The target is ADP-ribosylation/crystallin J1, a bacterial protein.

Target sequence: MRHDSATTLLYRPVNQAELDLIAASGWLEFPPRLPEQPFFYPVLNEQYAAQIARDWNVPYYGVGYVLRFAVDADYADTFPVQNVGNREHNELWVPAEELAEFNRHIVGQIEVISIFNAE

Starting minibinder sequence: NKREEIRKKYDELKKEFDKAVEEGEKEPDLTSFLKMQLEMVLALLIRLKKMLDNPNSSVSIAEKLLKQAEKLMEEYKEDYEEFKNQ

Backbone model:
């Protein structure tokens, strides 16, 4: 199926605690950030999100999930893309105070697409 | 060089973080706030590691992330001590 409105797919690696909050929202919203954390970090590449979930979330939390969600493309374009490593390590750095507005631009539901567990 | 200074401080911070995580796991009543503070530090460590492993990454941005992570780690340690003393 093809999206009929202009959207962009984004990804987020999460632990169980964040997943539970997202599920409680009806799969519609990411939870708010503390004032000390300036950014929410959705990533543009699924394999990059999987790297974080597998290599960081699993060792520290026992499980890592990769989420996929669509956002209005024109809105997503208002955030600078930050590259934090090689060419595939692109993220949006969404200011914490913008997260409530960001959530309103999510199209459809946030989906779990991968699960990584401790062995 | 400046990148190597940042890597050295990252290594020290990572040790502090791993100790803090290990200590927090022993506390069944560790608050959601304290857990979230550790998640904030982890998010910065992930980005820092990626940047330090890539010699073409911005030293200026890496230094800003390091300073933020050090500040958050120190705030966690202060809040954890208050939690332990209740």

All structures and effects on binding described here are computed predictions, and none comes from a measurement.

The first variant carries V21F in helix 1 of the binder, and in silico its affinity improves greatly over the starting sequence. V21 rests against target Y60 alone, whereas F21 reaches both Y60 and Y61, while binder E39 gives up its packing against Y61. The larger aromatic side chain probably covers this pair of tyrosines more fully. The variant becomes the parent sequence, the best design so far and the one to which further mutations are made.

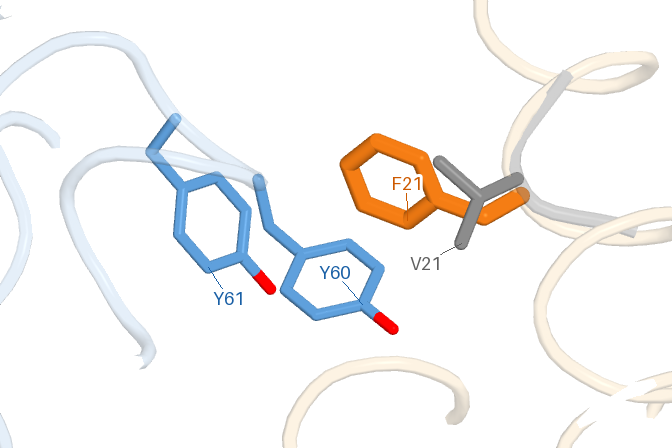
V21F beside target Y60 and Y61, with the old side chain in gray, the new one in orange and target residues in blue. Here and below, any dashes link polar atoms that lie close in one sampled model; only those that persist from model to model count as bonds in the text.

Engineered together into the parent sequence, F21I, E25F, M36Y and Q68V are predicted to loosen binding sharply. I21 keeps target Y60 but loses Y61. The others gain contacts: F25 lies against target Y60 and Y61, Y36 adds target L21 to L34, and V68 settles onto target P38. These gains do not explain the decline, although it is possible that a ring at position 25 cannot stand in for one at 21.

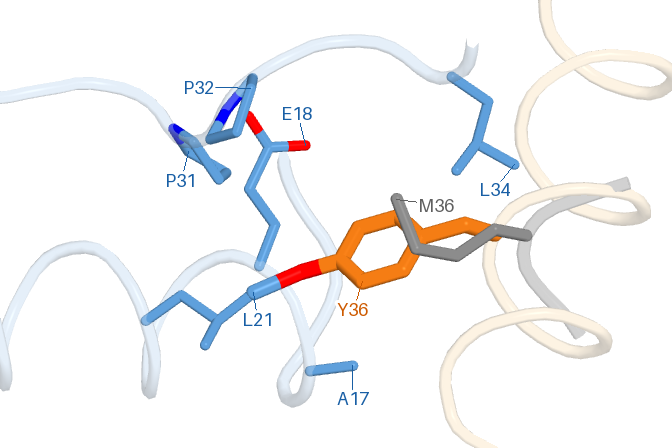
M36Y with nearby target residues, including L21, P31, P32 and L34.

The computed effect of M36F, L42F, L45E and E75H on binding is detrimental. F36 adds target R33, F42 keeps the leucine's partners, and H75 removes a negative charge from beside target E36. However, E45 places a carboxylate against target W56, and binder K14 loses its packing on that ring. A less suitable environment for the tryptophan may outweigh any gains, but no single mutation can be blamed.

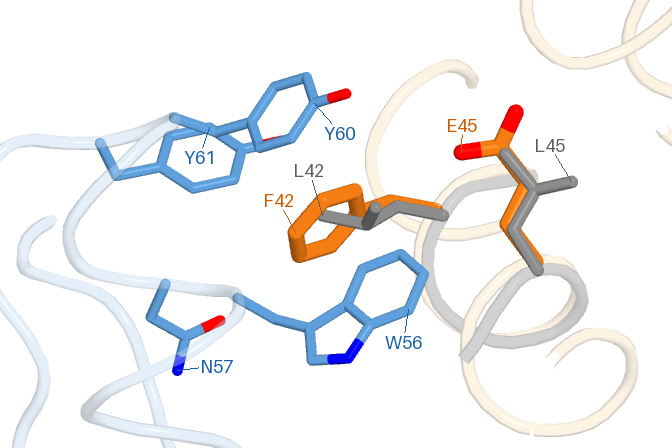
L42F and L45E with target W56, N57, Y60 and Y61.

The variant carrying F17M, E25D, R47M and L72A is likely to bind far less avidly than the parent sequence. It cannot be placed reliably on the target, so its contacts are unknown. In the parent, F17 lies against target Y60, while R47 in helix 2 rests on target Y41 and forms a salt bridge with target E91. Because E25 and L72 only graze the target, loss of the ring or of the charge pair is the likelier cause.

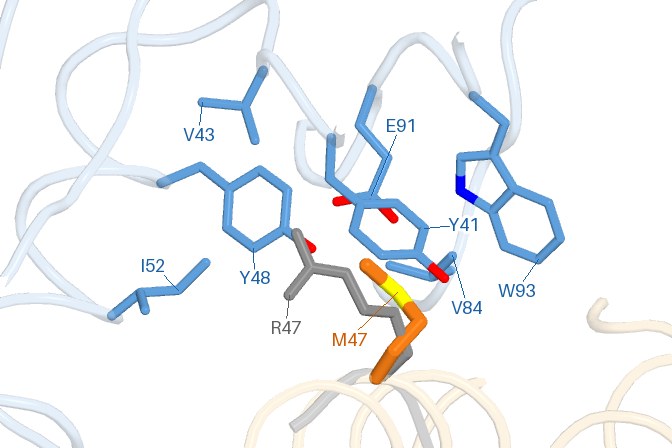
R47M, with the variant superimposed on the parent's pose, near target Y41, V84, E91 and W93.

Combining L42A, R47M, Q68S and L72V gives what is predicted to be a much worse binder, again without a dependable model of the complex. Binder Q68 and L72 are marginal contacts in the parent, but L42 sits among target W56, Y60 and Y61. Alanine would probably leave a gap in this aromatic cluster, and methionine at 47 cannot form the salt bridge to target E91.

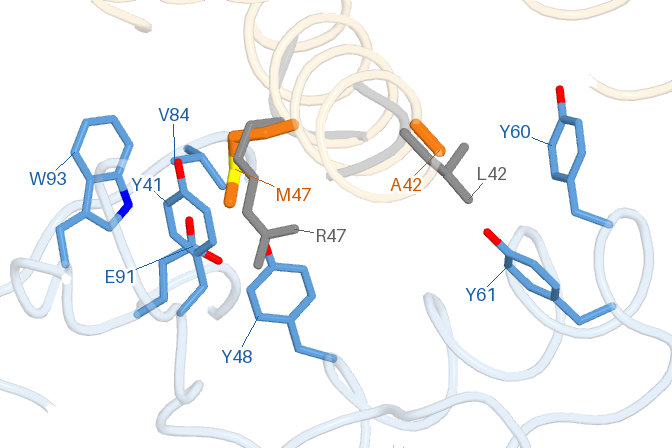
R47M and L42A, with the variant superimposed on the parent's pose, near target Y41, Y60, Y61 and E91.

With E25Q, I46L, R47H and I61H, affinity in silico declines steeply relative to the parent sequence. No binding mode is predicted with confidence. Besides exchanging R47 for a shorter, mostly neutral residue, the variant reshapes I46, which fits against target I52 and W56, and puts a polar ring where I61 meets target W93. Any of these changes could contribute.

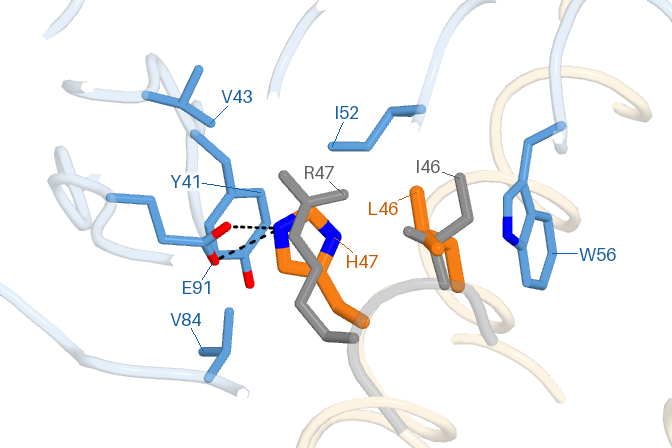
R47H and I46L with target residues including Y41, I52, W56 and E91.

Introduced alone into the parent sequence, R47N greatly loosens modelled binding. The asparagine touches target V84 and hydrogen-bonds to target E91, but the salt bridge and the packing against target Y41 are gone. This single mutation isolates position 47 and suggests that a short, neutral hydrogen-bond donor cannot replace the reach and charge of arginine.

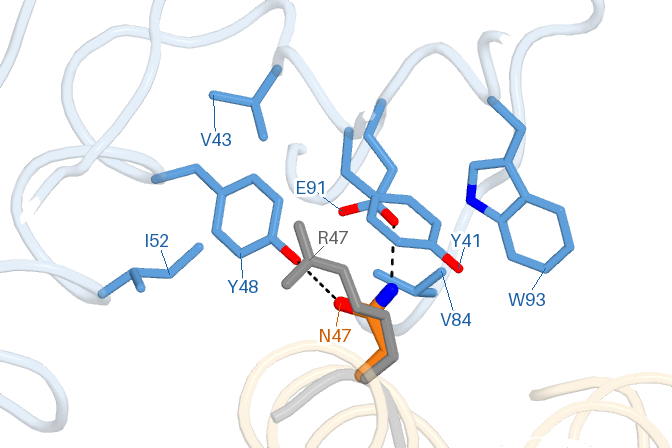
R47N among target residues including Y41, V84 and E91.

The predicted effect of Y10I, F21L, E25D and R47L is strongly detrimental, and the position of this variant on the target is uncertain. Binder Y10 and E25 make only glancing contacts in the parent. The leucines are the more plausible cause, since they remove the ring that spans target Y60 and Y61 and the charge that pairs with target E91.

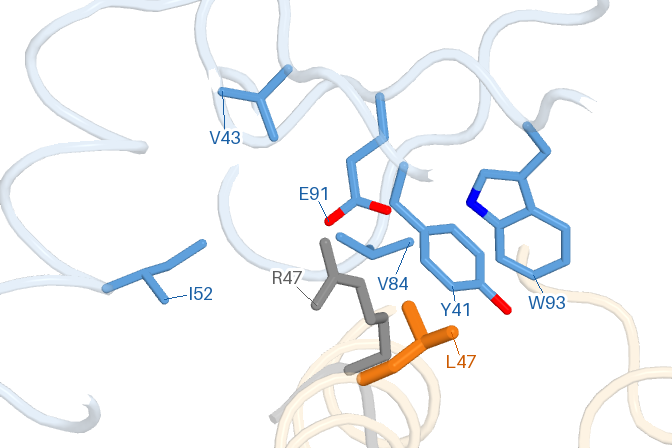
R47L with target Y41, V43, I52, V84, E91 and W93.

The variant with K14M, D18N, N54M and L65E is expected to bind much less avidly than the parent sequence. In the parent, K14 and D18 hydrogen-bond to target Y60, N54 hydrogen-bonds to the backbone of target G85, and L65 lies against target W93. Methionine side chains cannot donate hydrogen bonds, and glutamate is a poor substitute in nonpolar packing, but there is no trustworthy structure of the new complex to confirm either explanation.

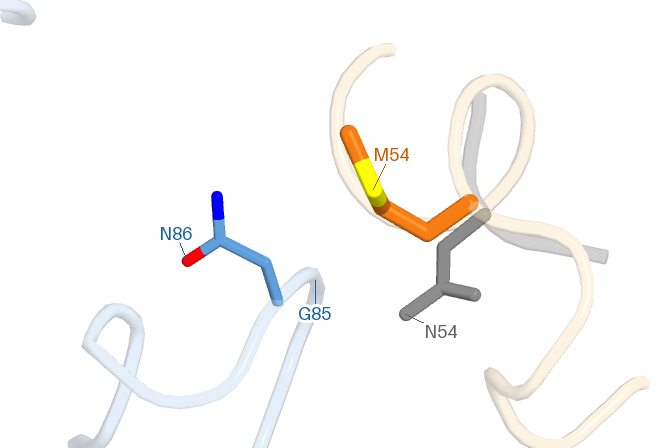
N54M beside target G85 and N86.

L72K, in helix 3, yields a worse binder by prediction. L72 only brushes target E36, whereas K72 forms a salt bridge with it and a hydrogen bond to its backbone. Binder M40 also gains contact with target P38. The contacts do not account for the outcome; one possibility is that the new bonds fail to repay the cost of desolvating and ordering a flexible lysine.

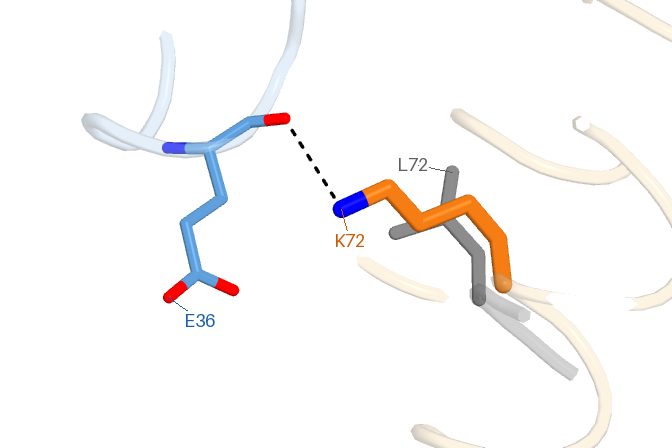
L72K beside target E36.

For the A43K variant, computed affinity falls far below that of the parent sequence. The small alanine in helix 2 lightly touches target Y41, while the lysine brings a positive charge close to target R12 and R33. Electrostatic repulsion is the likely penalty, perhaps compounded by the added bulk.

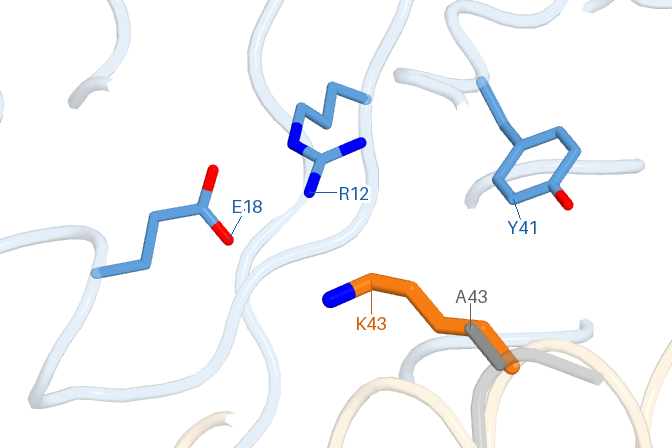
A43K with target R12, E18 and Y41.

Built into the parent sequence, F21A, R47K, K50V and N54T weaken predicted binding substantially. K47 preserves both the packing against target Y41 and the salt bridge to E91. In contrast, A21 loses the target tyrosines, V50 keeps target V84 and H89 but loses Y48 and the hydrogen bond to Q51, and T54 no longer hydrogen-bonds to target G85. Retaining the charge at 47 appears insufficient when so much else is removed.

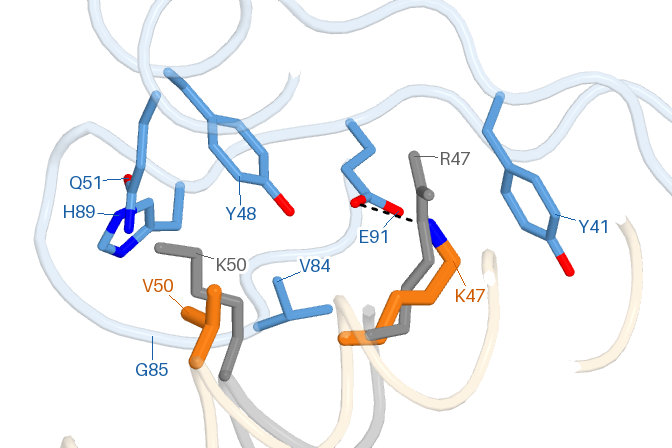
K50V and R47K with target residues including Y41, Y48, Q51, H89 and E91.

The modelled effect of D18V, L42N, K50H and L65F is unfavorable, and the binder docks differently. V18 loses the hydrogen bond to target Y60, and N42 leaves the aromatic cluster to skim target V84 and G85. H50 now meets target W93, while F65 moves to target P38 and F39. A polar residue at 42 may undermine the original arrangement, but the shift obscures the individual effects.

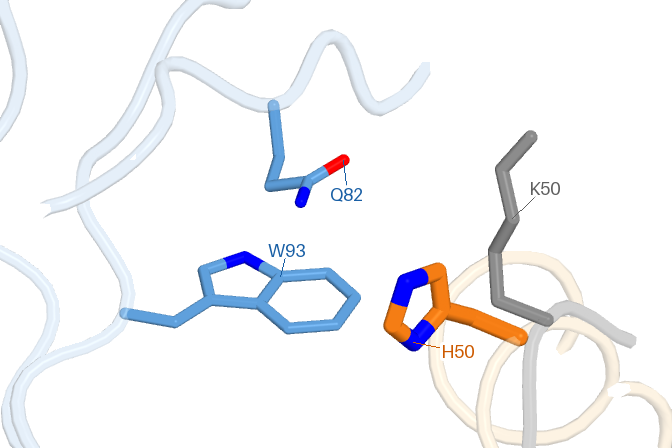
K50H, with the parent binder superimposed on the new pose, near target Q82 and W93.

The variant bearing F21L, F33Q, M36I and L65F is predicted to bind less avidly than the parent sequence. L21 reaches target Y60 but not Y61, and Q33 loses the hydrophobic contact with target L34. I36 retains L34 and adds target Q37, and F65 stays on target W93. The losses at 21 and 33 offer the simplest explanation, with leucine sharing the limited coverage of valine and isoleucine at 21.

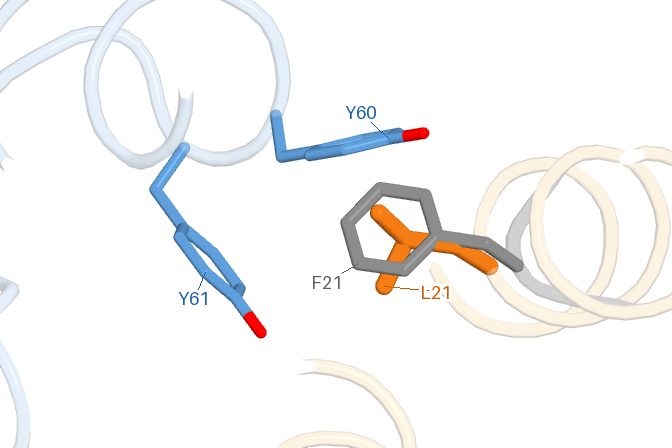
F21L beside target Y60 and Y61.

R47M on its own is predicted to make a far worse binder. Methionine lies against target Y41, E91 and W93, so packing persists, but the salt bridge disappears. Together with R47N, this suggests that neither packing nor a neutral hydrogen bond is enough, and that target E91 needs a positively charged partner.

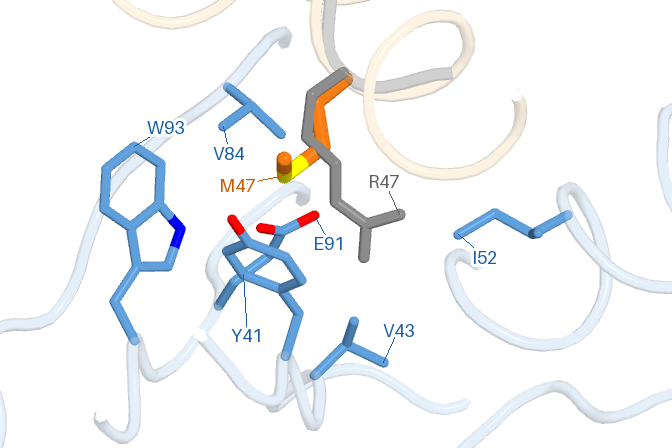
R47M among target residues including Y41, E91 and W93.

In silico, the affinity of the variant with M36F, E39D, K50F and L65F improves over the parent sequence. F36 adds target L21 to L34, and D39 keeps the hydrogen bond to target N15 while gaining one to Y61. F50 trades the hydrogen bond to target Q51 for packing against it, retains Y48, V84 and H89, and also reaches I52. F65 touches target Y41 as well as W93.

Broader coverage of these largely nonpolar patches plausibly explains the gain. The credit belongs to the set, since none of its mutations is tested alone, and M36F and L65F also occur in variants that fare worse. All four are carried forward with V21F as the new parent sequence.

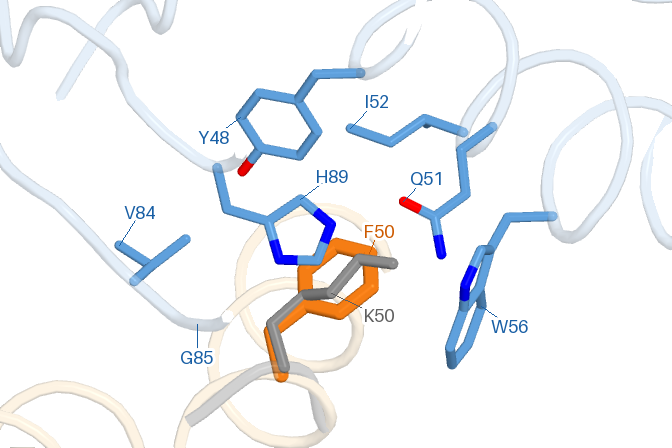
K50F among target residues including Y48, Q51, I52, V84 and H89.

Engineered into this parent sequence, E22K leaves predicted binding about the same. Neither glutamate nor lysine at this helix 1 position makes a persistent contact with the target, which probably explains why a charge reversal is tolerated. The mutation is not retained.

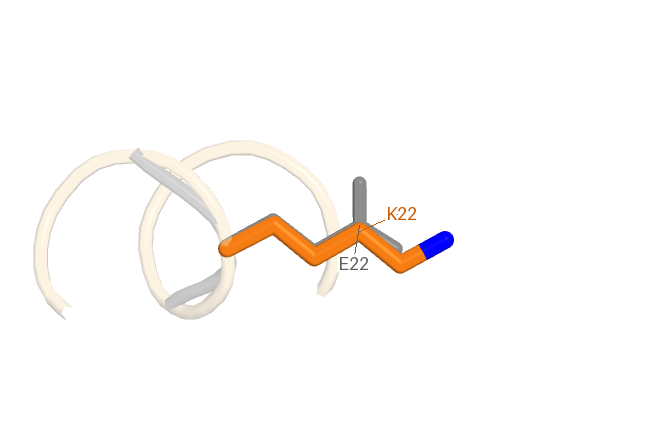
E22K, with no target residue close enough to be drawn.

The computed effect of M51F on binding is severely detrimental. M51 rests against target V84, and the two residues share a backbone-to-backbone hydrogen bond. With phenylalanine, the binder adopts a different pose in which both interactions are lost and F51 meets target F39. The rigid ring may not fit where the flexible methionine lets the backbones approach.

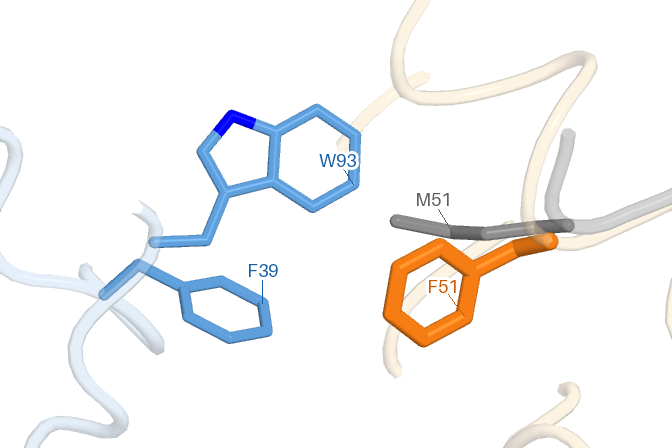
M51F, with the parent binder superimposed on the new pose, near target F39 and W93.

The best design overall carries V21F, M36F, E39D, K50F and L65F. It is predicted to bind far better than the starting sequence, and its interface is modelled with confidence.

Final sequence: NKREEIRKKYDELKKEFDKAFEEGEKEPDLTSFLKFQLDMVLALLIRLKFMLDNPNSSVSIAEKFLKQAEKLMEEYKEDYEEFKNQ

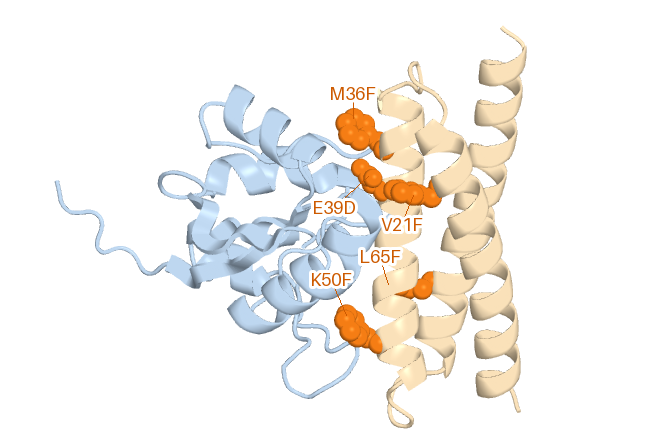
The final complex, with the target in pale blue, the binder in pale orange and side chains that differ from the start as orange spheres.

For this target, the predictions favor a binder that combines broad hydrophobic packing with a salt bridge from R47 to target E91. Single mutations give the clearest support to that arginine, to phenylalanine at 21 across target Y60 and Y61, to alanine over lysine at 43, and to methionine over phenylalanine at 51 beside target V84. Phenylalanines at 36, 50 and 65 are favored as a group with aspartate at 39. With less direct support, the models also favor keeping binder L42 and I46 nonpolar around target W56, F33 against target L34, and the hydrogen bonds from K14 and D18 to target Y60 and from N54 to target G85.

The predictions argue against neutral residues at binder position 47, smaller aliphatic residues at 21, and positive charge at 43 near target R12 and R33. They also caution against judging a mutation by its added contacts, since lysine at 72 gains a salt bridge to target E36 yet lowers predicted affinity.